# Nanobody design against an HTH tetR-type domain-containing protein

Target sequence: MDAVPAAPARDRVLDAFEQLLIEQGERAATLDAVARRAGVSKGGLLYHFPSKDALVDGLLLRLDARREEDVARSLAAPEGVVAYLLRTSFAADSAFDRTVLAVSRIAQGHDERASGGLARIHDSWNEVVADAVGDPLIARAIVLMSDGLYYNSALLPTGQESRGEAEDVLAVVERLLGS

Starting nanobody, numbered sequentially rather than by an antibody scheme: QVQLVESGGGLVQPGGSLRLSCAASGSDFSGRSYGWYRQAPGKQRELVAHITSSGRTVYADSVKGRFTISRDNAKNTVYLQMNSLKPEDTAVYYCNERRPVRNLASLRNLEAYVSWGQGTQVTVSS

Structure prediction before any mutation:
């Protein structure tokens, strides 16, 4: 068994799969294309992921792990969970952002596993934010506002204005909670 | 006012197990969330595990698969089951409770709405 340096081939394959999904969509993300992008042989890829279904499953495990890491960061954040969520709600090309985008491309193809993974993100934030604000309906609104901030930052030509929008949304949240 | 009392700390060998308890009183326990944090000498306090009012759990990477947080709403108690303990787990472990925030200043200041216990020492040494 060959020793792989600190960046295991398995992770490089998942990174390549994410990149292809984001850049070219699910149809273009074939096993051959992933192997070429990852810089591994087809046999090396198949050793880790014997099928495209196995690649999808591996990506969803990564999504769940990165979701938990992001929620843990929010619980440790000095600004608190809500401000953390809103401040980080724009396309920052983070590892978690890339995994979410890649899974979203699979979900657009009606893959129920991918849709379930994305739903678990929303479930996690809804629960954590609801505990933080004490109202599950306000929490749902905050999470939807976070989605909107991310969508605008990724798709609108003014990208960097998302920070100003996050402050505006935080002000709206303040009004919803009263004072 | 919530009061949080941790117990169950002690000295244990590497590979051993401990179960920490955090008894909460004076609180709406079932509607609140709880966490375990730890602080080693010379280091900042870090999250270990968190449990929401609905029972969803969150773990730090360093303890995932080894530690389990749980809650017993009937006893107003939060637990941390620690298995496969390592010397780097040596720290004072603190329980916390998070209260809902009610305005913008509170949303930006986590510490205003977090209550801490006094801590319990866990020492893992051969």
């Amino acid at each position: 068994m060959d020793a792989v340096p600190a960046a295991p081939a398995r992770d490089r394959v998942l990174d390549a799969f994410e990149q292809l999904l984001i850049e070219q969509g699910e149809r273009a993300a074939t096993l051959d294309a992933v192997a070429r992008r990852a810089g591994v042989s087809k046999g090396g890829l198949l050793y880790h992921f014997p099928s495209k279904d196995a690649l999808v499953d591996g990506l969803l495990l990564r999504l769940d792990a990165r979701r938990e890491e992001d929620v843990a960061r929010s619980l440790a954040a000095p600004e608190g969970v809500v401000a953390y969520l809103l401040r980080t709600s724009f396309a920052a090309d983070s590892a978690f952002d890339r995994t979410v985008l890649a899974v979203s491309r699979i979900a657009q193809g009606h893959d129920e596993r991918a849709s379930g993974g994305l739903a678990r993100i929303h479930d996690s934030w809804n629960e954590v934010v609801a505990d933080a604000v004490g109202d599950p309906l306000i929490a749902r609104a905050i999470v939807l506002m976070s989605d909107g901030l991310y969508y605008n930052s990724a798709l609108l030509p003014t990208g960097q204005e998302s920070r100003g929008e996050a402050e505006d949304v935080l002000a709206v949240v303040e009004r919803l909670l009263g004072s | 006012q919530v009061q949080l009392v941790e117990s169950g700390g002690g000295l244990v060998q590497p590979g051993g197990s401990l179960r920490l308890s955090c008894a909460a009183s004076g609180s709406d326990f079932s509607g609140r969330s709880y966490g375990w944090y730890r602080q080693a000498p010379g280091k900042q306090r870090e999250l270990v595990a968190h449990i929401t009012s609905s029972g969803r759990t969150v773990y730090a990477d360093s303890v995932k698969g080894r530690f389990t947080i749980s809650r017993d709403n009937a006893k107003n108690t939060v637990y941390l089951q620690m298995n496969s303990l390592k010397p780097e787990d040596t720290a004072v472990y603190y329980c916390n409770e998070r209260r809902p925030v009610r305005n913008l200043a509170s949303l930006r200041n986590l510490e205003a709405y977090v209550s801490w216990g006094q801590g319990t020492q866990v020492t893992v040494s051969s």

All structures and binding effects here are computed, not measured, and may be mistaken.

## CDR2 and CDR3

Step 1 applied p.His50Phe + p.Arg56Lys + p.Arg108Ser to the starting nanobody, the first template. His50 rested on target Leu75, while Arg56 and Arg108 formed salt bridges with target Glu127 and Glu167, respectively. The variant scored far below the template. It had no reliable pose, possibly because those charge pairs were disturbed.

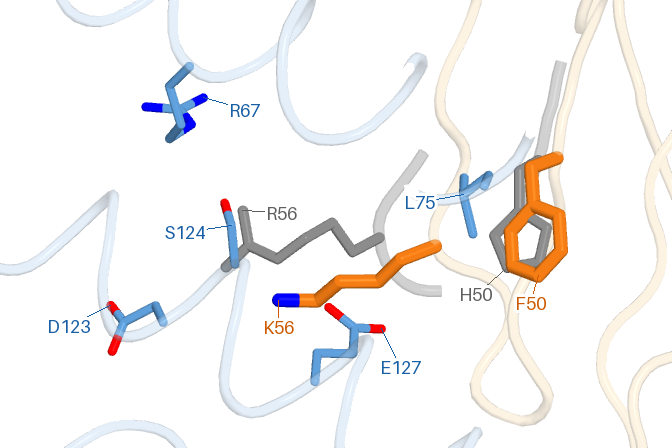
p.Arg56Lys and p.His50Phe near target Leu75, Ser124 and Glu127, with old side chains gray, new ones orange and target residues blue. Only one of the repeated predictions is pictured each time, with dashes for its possible hydrogen bonds; the text counts only contacts that most of the models share.

Step 2 combined p.Gly31Lys + p.Pro100Val + p.Leu104Tyr, at residues that grazed target Asp131, met Gly134 and lay against Glu174, respectively. It scored below the template. Its placement was uncertain, though losing proline may have loosened CDR3.

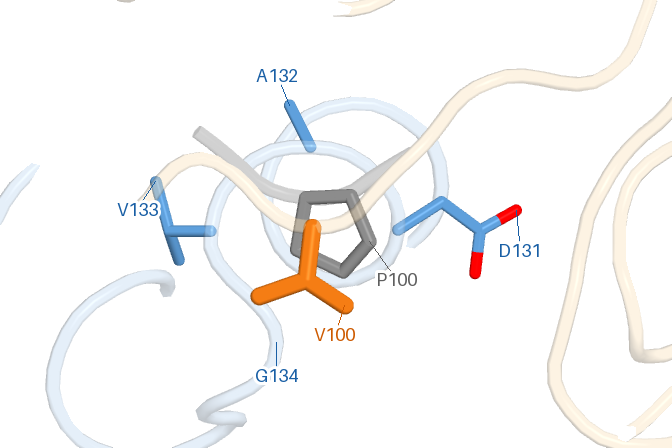
p.Pro100Val beside target residues Asp131 to Gly134.

In step 3, p.Ser53Asp + p.Leu104Met replaced a serine hydrogen-bonded to target Asp131 and the leucine on target Glu174. This scored far below the template. No dependable pose emerged, perhaps because the new aspartate repelled Asp131.

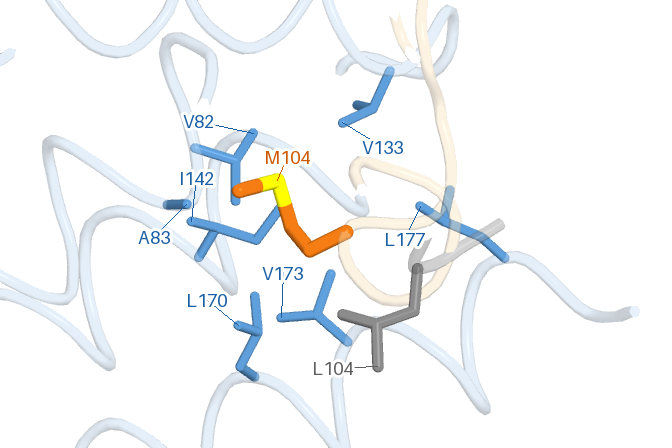
p.Leu104Met, overlaid on the template's pose, near target Leu170, Val173 and Leu177.

Step 4 introduced p.Thr52Phe + p.Arg99Lys. Thr52 only brushed target Glu127, Val128 and Asp131, and Arg99 skimmed target Ala132. The pair scored far above the template and replaced it. Phe52 settled against Glu127 and Val128, while Lys99 stayed peripheral. The nanobody's hydrogen bonding to Asp131 passed from Ser53 to Ser33. Covering the helix with an aromatic ring plausibly helped, although neither mutation was tested alone.

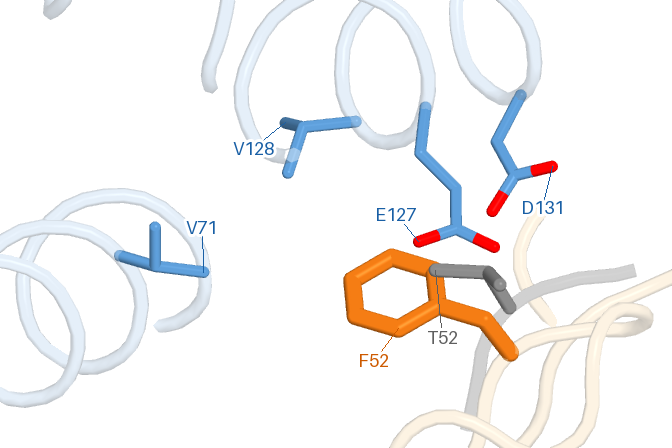
p.Thr52Phe among target Val71, Glu127, Val128 and Asp131.

## Nonpolar patches and their acidic edges

Step 5 was p.Val101Ala + p.Leu107Tyr. Val101 shared a backbone hydrogen bond with target Ala132, and Leu107 nestled against target Leu170, Glu174 and Leu177. The result scored far below the template. Ala101 kept the bond, but Tyr107 left Leu170 and Glu174 for target Val82 and Val133, suggesting a poor fit for the larger ring.

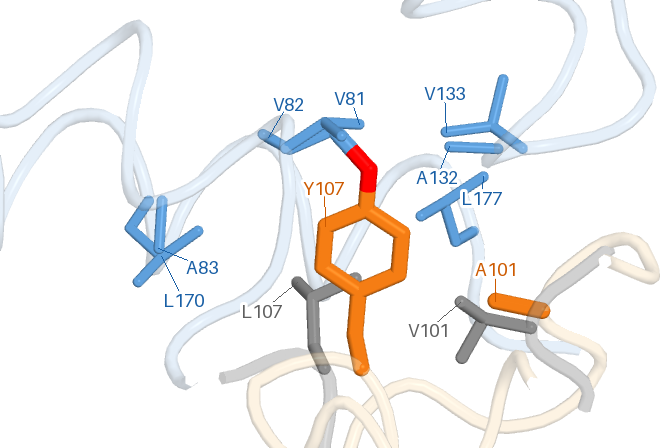
p.Leu107Tyr and p.Val101Ala near target Val82, Ala132, Val133 and Leu177.

Step 6 made p.Ser33Arg + p.Arg98Met + p.Arg108Leu. Ser33 hydrogen-bonded to target Asp131 and Arg98 to the backbone of target Leu75, while Arg108 paired with target Glu167 and Glu174. The combination scored far below the template and could not be placed reliably. Nonpolar side chains cannot reproduce either arginine's polar bonds, a likely cost.

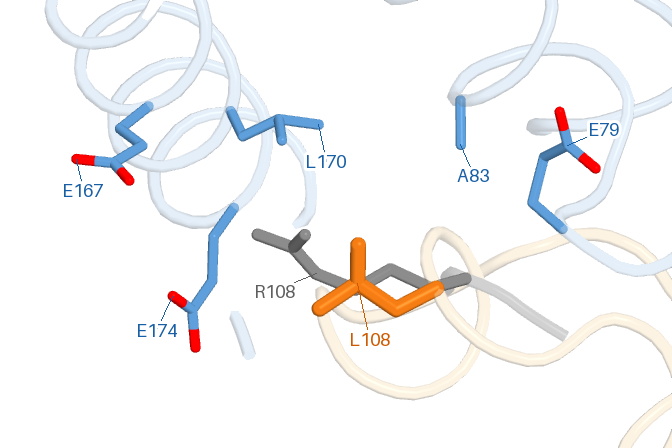
p.Arg108Leu near target Glu167, Leu170 and Glu174.

With p.Phe52Trp + p.Tyr113Gln, step 7 changed the ring on target Glu127 and Val128 and another covering target Gly80, Val81, Val82 and Ala132. It scored about level with the template, which stayed. Trp52 also reached target Val71, Leu75 and Asp131, whereas Gln113 merely grazed Ala132. Gain and loss may have cancelled.

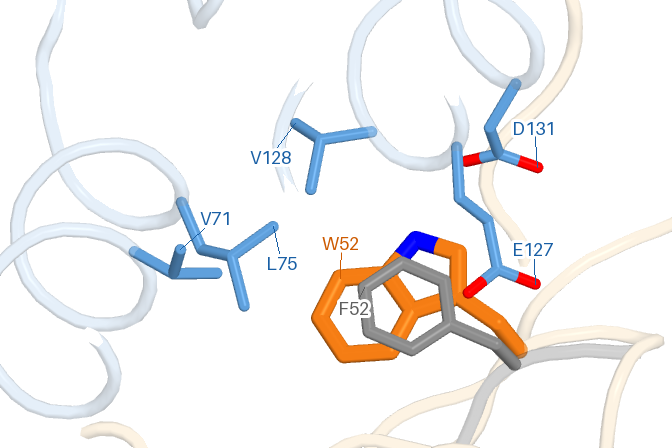
p.Phe52Trp beside target Val71, Leu75, Glu127, Val128 and Asp131.

## CDR3 and the target's loops

Step 8 brought p.Asn103Arg + p.Ala105Glu + p.Asn109Ser. Only Asn109 had a steady contact, a backbone hydrogen bond with target Glu79. Scoring above the template, this variant took its place. Ser109 preserved the bond, Glu105 made no lasting contact, Arg103 reached target Gly178, and the nanobody's Leu107 added target Val173. Wider coverage of the target's C-terminal end may explain the gain.

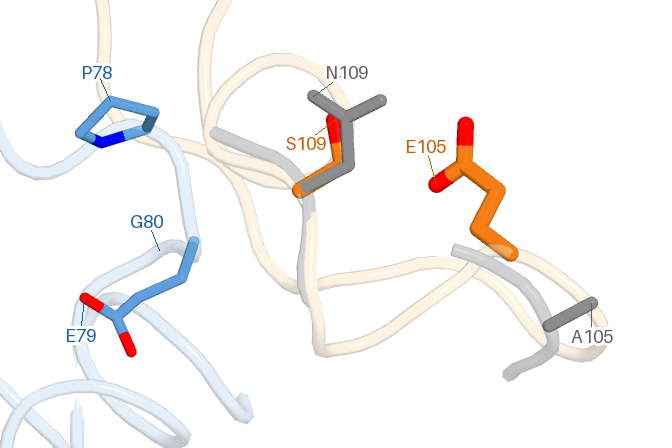
p.Asn109Ser and p.Ala105Glu, with target Pro78, Glu79 and Gly80.

Step 9 tried p.Tyr59Leu + p.Lys99Ile + p.Arg108Glu. Tyr59's backbone bonded to target Glu68, Lys99 skimmed target Asp131 and Ala132, and Arg108 bridged target Glu167 and Glu174. These scored far below the template. The pose shifted, Leu59 and Ile99 had no steady partners, and Glu108 only brushed target Glu79. Reversing the charge beside the target's glutamates probably contributed.

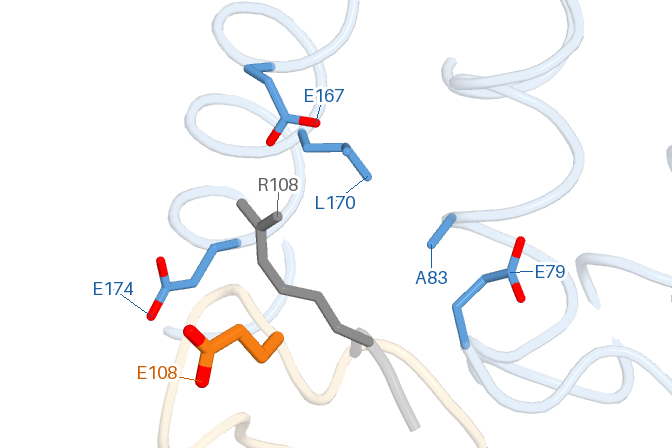
p.Arg108Glu near target Glu79, Glu167 and Glu174.

## Both sides of the interface

In step 10, p.His50Met + p.Phe52Arg swapped out the rings lying on target Leu75 and on Glu127 and Val128. The design scored far below the template. No trustworthy pose was found, but arginine may be a poor cover for Val128 despite the acids nearby.

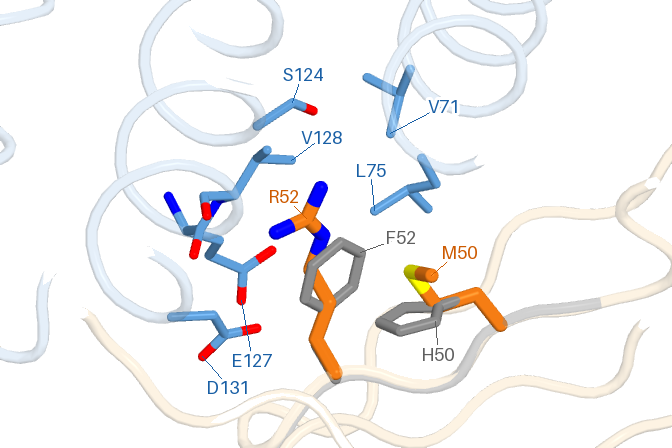
p.Phe52Arg and p.His50Met, overlaid on the template's pose, near target Leu75, Glu127 and Val128.

Step 11 paired p.Ser54Thr + p.Tyr113Glu. Ser54 hydrogen-bonded to target Glu127, and Tyr113 covered target Gly80, Val82 and Ala132. It scored below the template. Thr54 kept its bond, while Glu113 bonded to target Val81's backbone but left Val82 and Ala132. The nanobody's Arg98 also lost its bond to target Leu75. A charge may suit this nonpolar patch poorly.

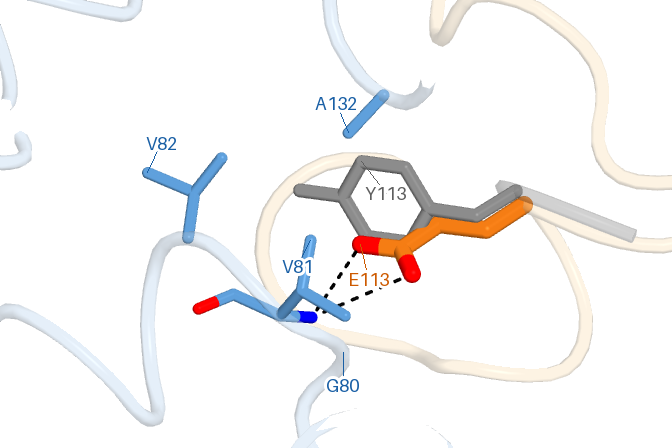
p.Tyr113Glu beside target Gly80, Val81, Val82 and Ala132.

Step 12 used p.Leu104Ile + p.Ser109Asn + p.Leu110Ala. Leu104 now only grazed target Gly178 and Ser179, while Ser109 and Leu110 made backbone bonds to target Glu79 and Pro78. The variant scored much like the template and was not adopted. Ile104 had no stable contact and Asn109 lost the bond, but Ala110 held on to Pro78. These side chains seemed to matter little.

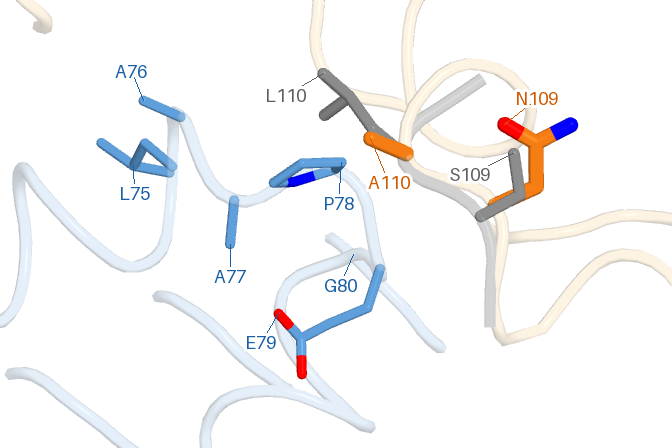
p.Leu110Ala and p.Ser109Asn along target Leu75 to Gly80.

For step 13, p.Ser54Asp + p.Ser109Trp replaced the serines bonded to target Glu127 and Glu79. This scored far below the template, with no well-defined pose. Repulsion between Asp54 and Glu127, or crowding by tryptophan, could be responsible.

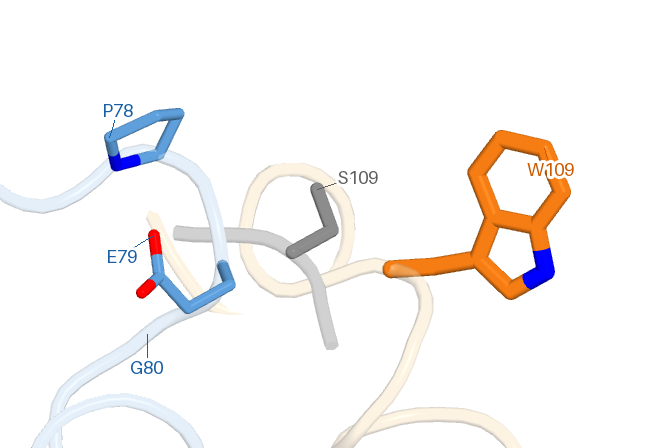
p.Ser109Trp beside target Pro78, Glu79 and Gly80.

Step 14, p.Ser33Asp + p.Arg103Ser, altered the partners of target Asp131 and Gly178. The outcome scored far below the template. The pose was unresolved, but an aspartate facing Asp131 is a likely cause, since earlier templates managed without Arg103.

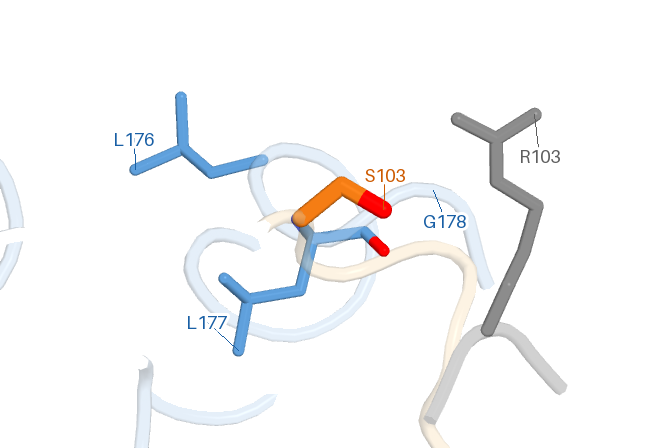
p.Arg103Ser, overlaid on the template's pose, near target Leu176, Leu177 and Gly178.

## Around the Glu127 helix

Step 15 tested p.Phe52Tyr + p.Pro100Gly, where Phe52 lay on target Glu127 and Val128 and Pro100 on target Gly134. The pair scored below the template. Tyr52 kept both contacts and added target Asp131, but Gly100 only skimmed the surface, and the nanobody's Val58 and Tyr59 lost target Glu68. As in step 2, giving up proline's rigidity may have hurt.

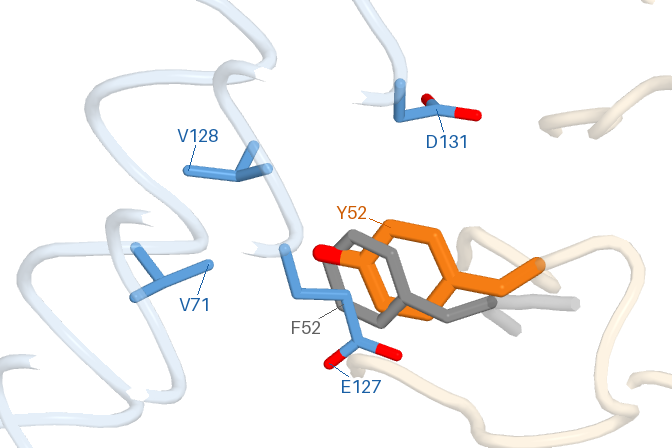
p.Phe52Tyr among target Val71, Glu127, Val128 and Asp131.

Step 16 joined p.Ser54Lys + p.Val58Ile + p.Tyr113Arg. Ser54 bonded to target Glu127, Val58 sat on target Glu68, Val71 and Ala72, and Tyr113 covered target Gly80, Val82 and Ala132. It scored far below the template. Ile58 kept its partners, but Lys54 touched Glu127 without bonding and Arg113 only brushed target Gly80 and Val81. The nanobody's Ser33 and Tyr37 also lost their hydrogen bonds, so the cost was probably shared.

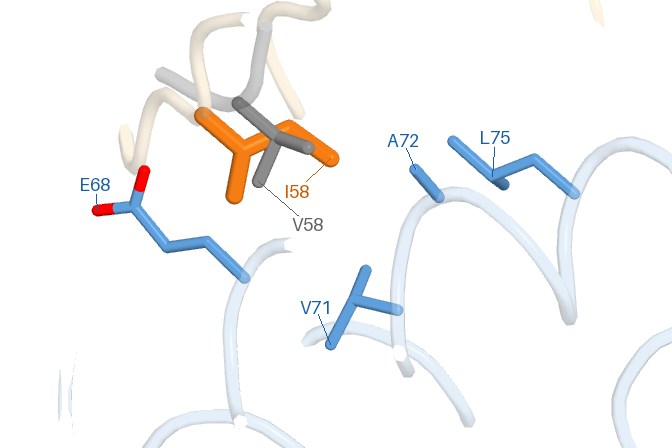
p.Val58Ile against target Glu68, Val71, Ala72 and Leu75.

## What the target wants

The best design came from step 8 and carried p.Thr52Phe + p.Arg99Lys + p.Asn103Arg + p.Ala105Glu + p.Asn109Ser. It scored far above the start, with a confidently predicted interface.

Its sequence: QVQLVESGGGLVQPGGSLRLSCAASGSDFSGRSYGWYRQAPGKQRELVAHIFSSGRTVYADSVKGRFTISRDNAKNTVYLQMNSLKPEDTAVYYCNERKPVRRLESLRSLEAYVSWGQGTQVTVSS

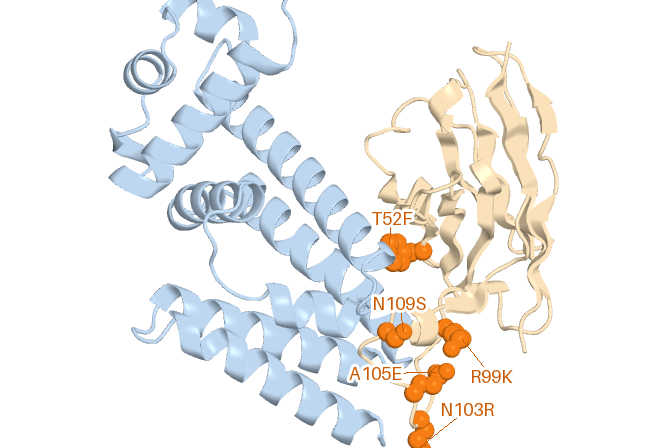
The final complex, with the target pale blue, the nanobody pale orange and side chains that differ from the start as orange spheres.

Because mutations always came in groups, each preference is an inference. The predictions favor an aromatic ring at nanobody position 52, phenylalanine or possibly tryptophan, over target Glu127 and Val128. They also favor leucine at 107 against target Leu170, Val173 and Leu177, proline at 100, and His50 and Arg98 beside target Leu75.

The target's acids appear best met by small hydroxyl side chains and arginines: Ser33 at Asp131, Ser54 and Arg56 at Glu127, and Arg108 at Glu167 and Glu174. In the models, nanobody positions 101, 109 and 110 grip the target through their backbones and seem to need no bulky side chain.

The predictions argue against aspartate at nanobody positions 33, 53 or 54, a charge in place of Tyr113, a large ring at 107 or 109, and any loss of Arg108, which accompanied a steep drop every time.